Student: The target is a DUF968 domain-containing protein from Sphingomonadaceae.

Target sequence: MRVDTRPRIRNAGRPAEKSAPAFLQWVRSRRCILEKTGACSGKVRACHVDYAGDKGMGTKVSDRHSFPACDGHHDEQHRIGWRTFEAKYRIICLDLAAQFWRAWPGRLAWERKHD

Starting nanobody sequence: QVQLVESGGGLVQAGDSLRLSCAASGRTFSDYPMGWFRQALGKEREFVAVIGSSGGRSYYTDSVKGRFTISRDNAKNTVYLQMNSLKPEDTAVYYCARVEQPPGYSLDDEEVYDYWGQGTQVTVSS

Modelled complex:
Amino acid sequence: MRVDTRPRIRNAGRPAEKSAPAFLQWVRSRRCILEKTGACSGKVRACHVDYAGDKGMGTKVSDRHSFPACDGHHDEQHRIGWRTFEAKYRIICLDLAAQFWRAWPGRLAWERKHD
Amino acid sequence: QVQLVESGGGLVQAGDSLRLSCAASGRTFSDYPMGWFRQALGKEREFVAVIGSSGGRSYYTDSVKGRFTISRDNAKNTVYLQMNSLKPEDTAVYYCARVEQPPGYSLDDEEVYDYWGQGTQVTVSS
Repeated sequence: MRVDTRPRIRNAGRPAEKSAPAFLQWVRSRRCILEKTGACSGKVRACHVDYAGDKGMGTKVSDRHSFPACDGHHDEQHRIGWRTFEAKYRIICLDLAAQFWRAWPGRLAWERKHD
Repeated sequence: QVQLVESGGGLVQAGDSLRLSCAASGRTFSDYPMGWFRQALGKEREFVAVIGSSGGRSYYTDSVKGRFTISRDNAKNTVYLQMNSLKPEDTAVYYCARVEQPPGYSLDDEEVYDYWGQGTQVTVSS
């Protein structure tokens, strides 16, 4: 009986060009984008901007389109939808995600590998 | 190194329309959201409108909703503010601004905007 000792592929849910697990880990270490409201709860998550234009039928949006939000604000976004959420807080989550991607220290190394 | 130059201000009567333009210099205009603020004499500068980098999302202060429209032309590095049904209380210096820094605060907070134009005066007579 052969035992498979190869490590499992960690990012099997996204194509390589859409996968940036180190970015998501870095995003989770940031503060919630709505910290100033004083109404944060739970831990900070990496929240994917589902309306990003790289999403196709049955596919997931790229990890690069992610921003930090606490559990409370993440759940609120899911409950009230993107347009209501963005209007309430006067934010544009796709642009926020782009700002975090540009600020990520690992971005240039990631882009080199996926050139 | 971004320069923002507003134009299109002037004196108009209540009920008139006016279109402001903001020409941006620099290589990365299409990467950033753009906003309009205004400051009436003796008052603090206030948020008017913001548009996302792609032009697909925009938000307005309540007093201008339905009357003002923000738009952008990324090929011309220009942001516009179409102002319809103008009222005397719209009288102000109008400023174009660009966000440069993370993390994202609310886009109606002037502190997230690091580049500002010189402003253009809009005066609405009754």

Tutor: Every structure and binding verdict here is a prediction from a computed model, not a measurement.

Student: Numbering sequentially along each chain, the first round mutates the binder's Ser53 to Tyr. Upgrade or downgrade?

Tutor: A large predicted downgrade. Ser53, in CDR2, hydrogen bonds to the target's Asp95 through both backbone and side chain. With tyrosine, the model cannot place the binder reliably. The ring is probably too bulky for such a close approach, and serine stays.

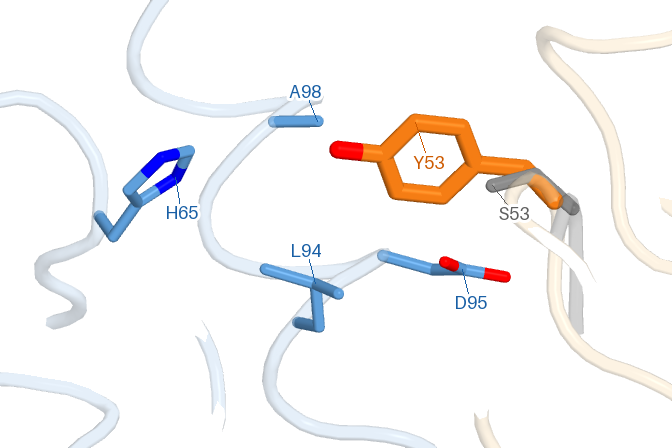
Ser53 to Tyr near the target's Leu94, Asp95 and Ala98, with the old side chain gray, the new one orange and target residues blue. Only one of the repeated predictions is pictured each time, with dashes for its possible hydrogen bonds; the text counts only contacts that most of the models share.

Student: Claim: Tyr105 to Ser binds better than the parent. Agree or disagree?

Tutor: Disagree; it is predicted to be about equal. In CDR3, Tyr105 rests against the target's Lys36, whereas serine hydrogen bonds to it. One contact seems to offset the other, and the parent is unchanged.

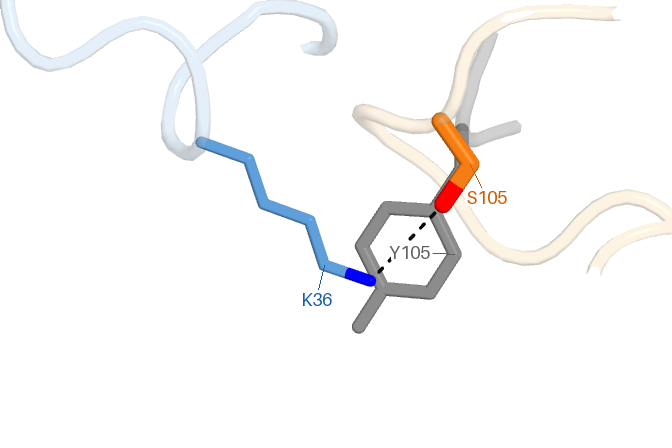
Tyr105 to Ser beside the target's Lys36.

Student: Does Tyr59 to His make a better or a worse binder?

Tutor: A better one, by prediction. Tyr59 in CDR2 hydrogen bonds to the target's Glu86 and lies against Glu86, Ala87 and Ile92. Histidine instead bonds to the backbone of Glu86 and Ile91, while nestling against Glu86, Arg90 and Ile92. Its shorter ring, with two nitrogens, may be better placed to meet that backbone. This becomes the parent.

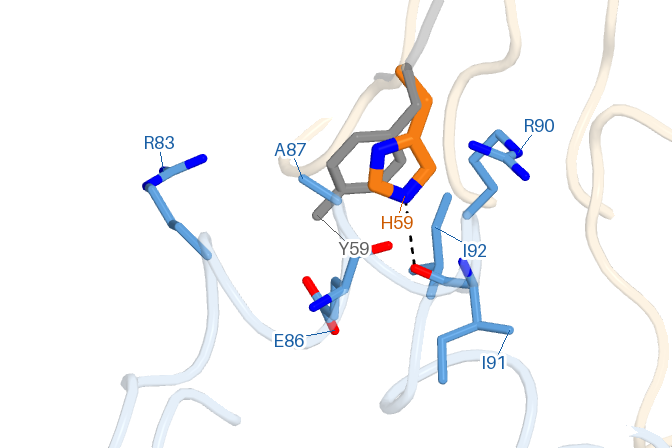
Tyr59 to His with the target's Glu86, Ala87, Arg90, Ile91 and Ile92.

Student: Is Ile51 to Tyr an upgrade or a downgrade?

Tutor: A steep downgrade in predicted binding, so Ile51 stays. Either residue at this CDR2 position only grazes the target's Ile92, and the binder's Pro102 even gains contact with the target's Gln99. The contacts don't explain the loss.

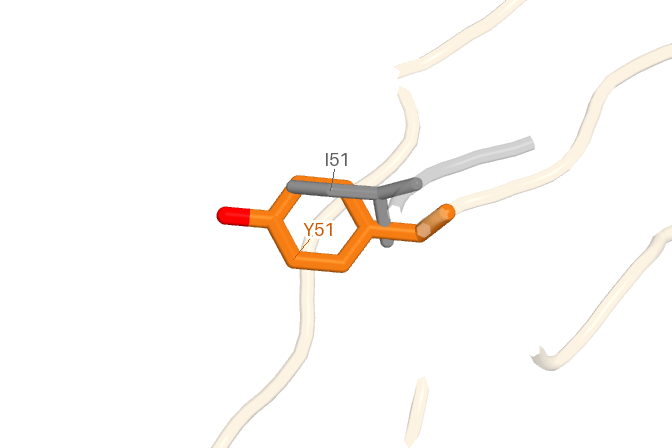
Ile51 to Tyr, with no target residue near enough to draw.

Student: Suppose I claim Tyr105 to Asn beats the parent.

Tutor: I disagree; the two are predicted to bind about equally. Asparagine keeps tyrosine's packing against the target's Lys36 and adds a hydrogen bond to it. As with serine, a neutral polar partner for this lysine seems to bring no net gain. The parent stands.

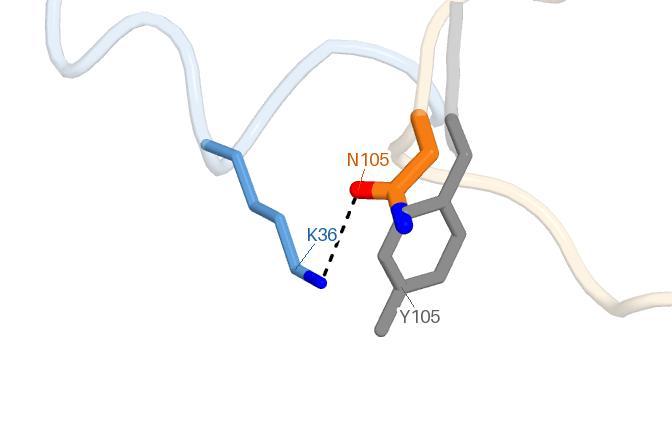
Tyr105 to Asn next to the target's Lys36.

Student: Is the binder better or worse with Ser106 to Val?

Tutor: Worse, the model predicts. Ser106 in CDR3 hydrogen bonds to the backbone of the target's Tyr89. Valine has no hydroxyl and only brushes Tyr89, Arg90 and Ile91. The binder's Tyr105 also shifts from the target's Lys36 to Leu96. The lost bond may have helped position the loop, and serine is retained.

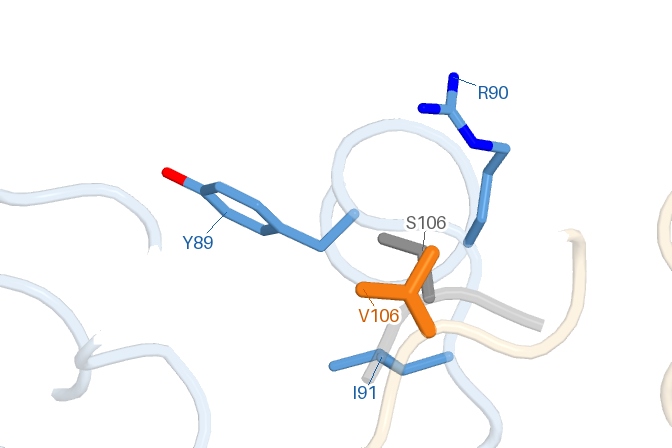
Ser106 to Val alongside the target's Tyr89, Arg90 and Ile91.

Student: How about Ser53 to Asn: upgrade or downgrade?

Tutor: A large downgrade is predicted, and the mutation is dropped. The backbone hydrogen bond to the target's Asp95 survives, but the side chain now presses against Asp95 without bonding to it. Together with the tyrosine result, this suggests that even a modestly larger residue fits poorly.

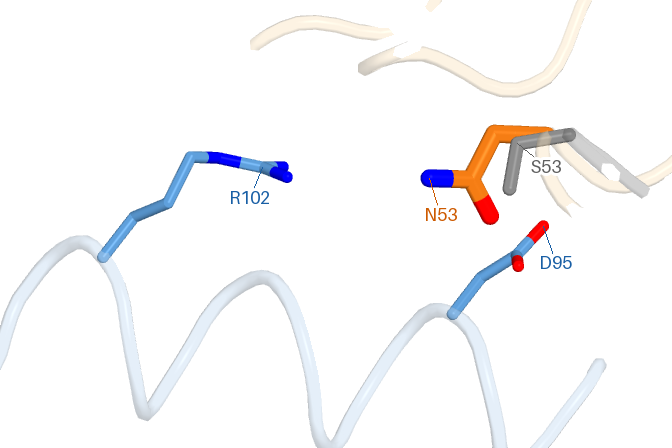
Ser53 to Asn with the target's Asp95 and Arg102.

Student: Claim: Ser53 to Asp improves on the parent.

Tutor: Disagree; predicted binding is far worse. Where serine makes its hydrogen bonds to the target's Asp95, aspartate yields no dependable model of the complex. It is larger and would put one negative charge beside another, which probably compounds the problem. Serine remains.

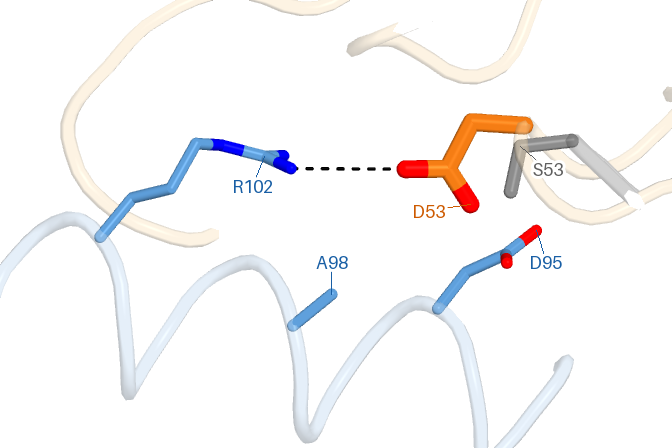
Ser53 to Asp near the target's Asp95, Ala98 and Arg102.

Student: Do Gly52 to Arg and Leu107 to Met together make a better or a worse binder?

Tutor: A worse one in the prediction, and it docks differently. Gly52 in CDR2 lightly touches the target's Ile92 and Asp95, while arginine lies against Gln99. Leu107 in CDR3 packs against the target's Ile91 and Ile92 and forms a backbone-to-backbone hydrogen bond with Arg90; methionine holds no lasting contact. Losing that anchor plausibly matters, but either mutation could be responsible. Neither is kept.

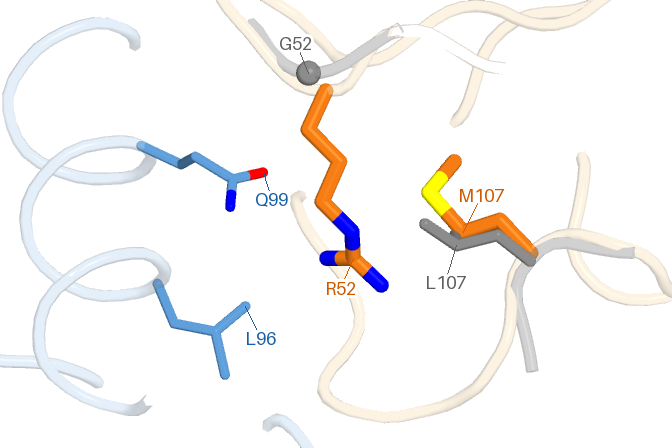
Gly52 to Arg and Leu107 to Met near the target's Leu96 and Gln99, with the old binder laid onto the new pose.

Student: Would Pro103 to Asn be an upgrade or a downgrade?

Tutor: A predicted upgrade, making it the new parent. Pro103 in CDR3 sits against the target's Phe100, whereas asparagine makes no stable contact. However, the binder's Tyr105 leaves the target's Lys36 and settles against the hydrophobic Ile33, Leu96 and Phe100. Removing proline's rigid ring may let the loop find a better fit.

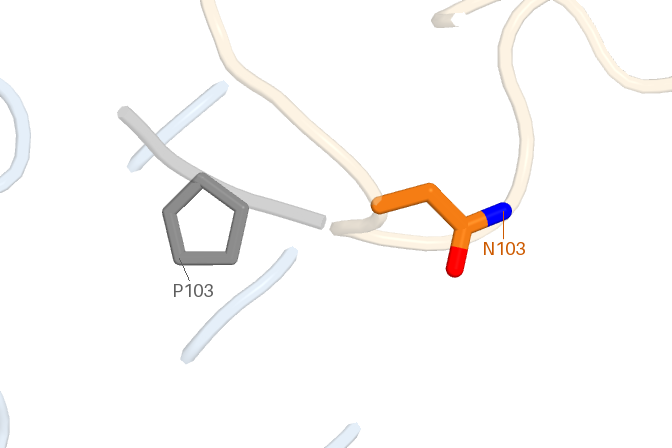
Pro103 to Asn, with the old binder laid onto the new pose and no target residue near enough to draw.

Student: Agree or disagree: Ser53 to Ala with Pro102 to Ala binds better than the parent?

Tutor: Disagree; the prediction is about level, so neither carries forward. Ala53 keeps the backbone hydrogen bond to the target's Asp95 but loses the side-chain one. In CDR3, Pro102 packs against the target's Gln99, which alanine hardly reaches. The two effects could mask each other, but small size appears to matter more at position 53 than the hydroxyl does.

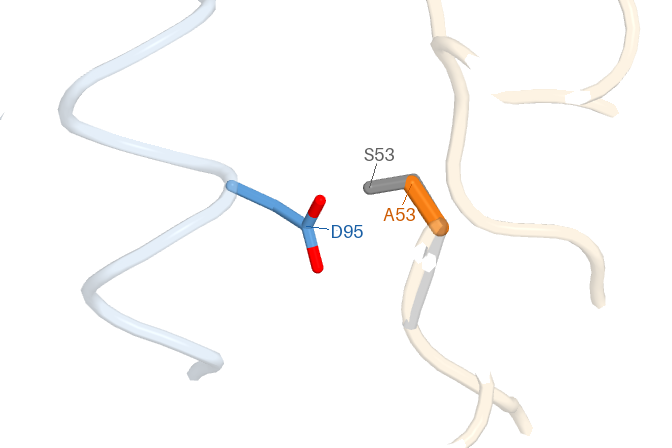
Ser53 to Ala beside the target's Asp95.

Student: Better or worse with Tyr32 to His and Tyr105 to Asp?

Tutor: Better, according to the model, and both enter the parent. In CDR1, Tyr32 leans on the target's Arg102, while histidine has no consistent contact. Asp105 gives up tyrosine's hydrophobic contacts to pack against the target's Lys36 and form a salt bridge with it. The binder's Gln101, Pro102 and Leu107 gain packing with the target's Gln99, Asp95 and Arg90 respectively, though Ser106 loses its bond to the Tyr89 backbone. Charge pairing may offer what serine and asparagine could not, but neither mutation is tested alone.

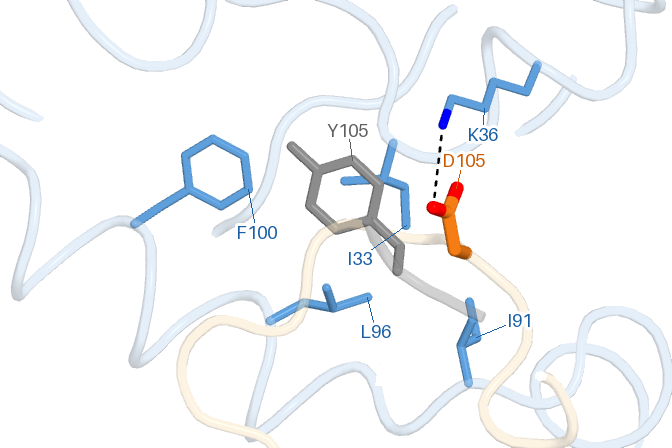
Tyr105 to Asp with the target's Ile33, Lys36, Leu96 and Phe100.

Student: Is Gly104 to Met an upgrade or a downgrade?

Tutor: A large predicted downgrade. Gly104 in CDR3 skims the target's Ile33, Leu34, Ile91 and Leu96. Methionine packs against Ile33, but the binder's Gln101 and Pro102 lose their respective contacts with the target's Gln99 and Asp95. Although the patch is hydrophobic, a long side chain may push the loop out of place. Glycine stays.

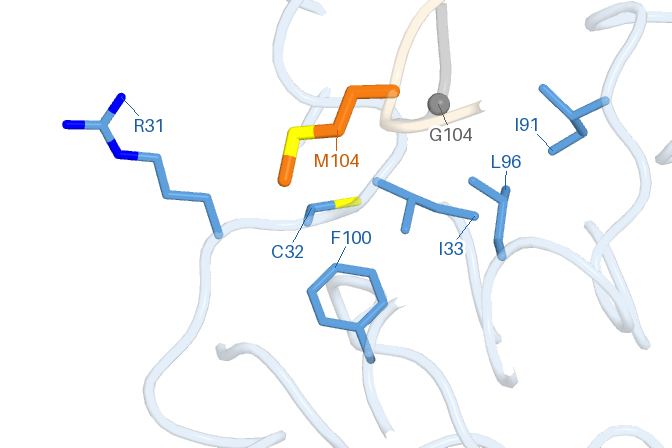
Gly104 to Met among the target's Ile33, Ile91, Leu96 and Phe100.

Student: Claim: Gly52 to Arg on its own binds better than the parent.

Tutor: Disagree; it is predicted to bind far worse and is discarded. Glycine just touches the target's Ile92 and Asp95, and with arginine no trustworthy pose emerges. Both variants carrying this arginine fare badly, suggesting too little room for it even with an acidic residue nearby.

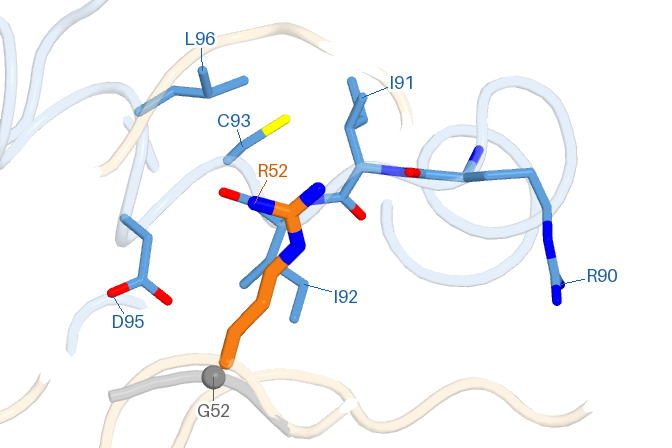
Gly52 to Arg near the target's Ile92, Asp95 and Leu96, with the variant laid onto the parent's pose.

Student: Do Arg57 to Glu and Ser106 to Leu give a better or a worse binder?

Tutor: A much worse one by prediction, with no reliable docking, so neither is kept. Arg57 in CDR2 forms a salt bridge with the target's Glu86 and packs against Tyr51, Arg83 and Ile92, despite sharing Arg83's charge. Glutamate could turn the attraction to Glu86 into repulsion. Ser106 only grazes the target's Tyr89 and Arg90 in this parent, but leucine might crowd them. The blame cannot be divided.

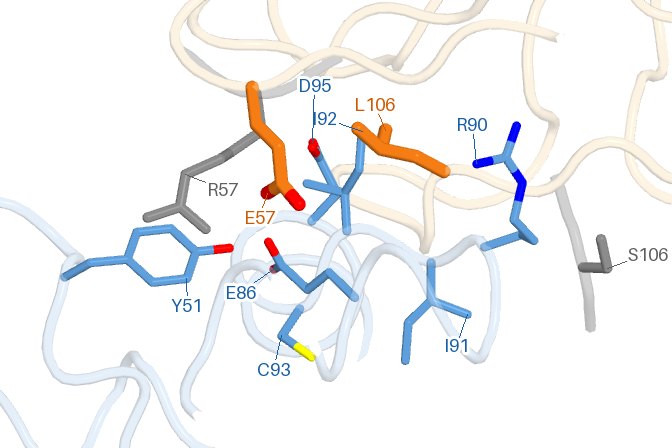
Arg57 to Glu and Ser106 to Leu near the target's Tyr51, Glu86, Arg90 and Ile92, with the variant laid onto the parent's pose.

Student: Which design comes out best overall?

Tutor: The one combining Tyr32 to His, Tyr59 to His, Pro103 to Asn and Tyr105 to Asp. It is predicted to bind far better than the starting nanobody, with a confidently modelled interface.

Final sequence: QVQLVESGGGLVQAGDSLRLSCAASGRTFSDHPMGWFRQALGKEREFVAVIGSSGGRSHYTDSVKGRFTISRDNAKNTVYLQMNSLKPEDTAVYYCARVEQPNGDSLDDEEVYDYWGQGTQVTVSS

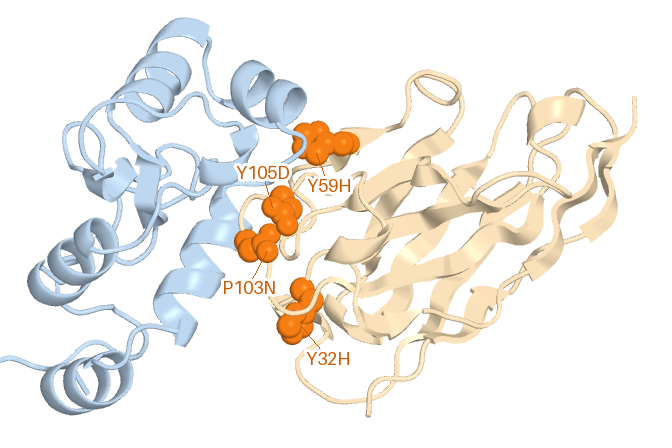
The whole final complex, with the target pale blue, the binder pale orange and side chains that differ from the start as orange spheres.

Student: What does this target want from a binder?

Tutor: The predictions favor a close grip on the target's loop from Arg90 to Ile92. The binder's His59 hydrogen bonds to the Ile91 backbone, the backbones of Tyr60 and Leu107 bond to Arg90, and Leu107's hydrophobic side chain lies along the loop.

Around that, the favored design pairs opposite charges: the binder's Arg57 with the target's Glu86, Asp108 with Arg90, and Asp105 with Lys36, though no round isolates these bridges. The target's Asp95 prefers a small residue at binder position 53, serine or possibly alanine. The binder's Pro33 and Pro102 also pack against Asp95, and Gln101 and Pro102 against Gln99. At binder position 103, asparagine is favored over proline, apparently through loop shape.

The predictions argue against bulk at the binder's Gly52, Ser53 and Gly104, tyrosine in place of Ile51, larger hydrophobic residues at Ser106, and probably negative charges facing the target's Asp95 or Glu86.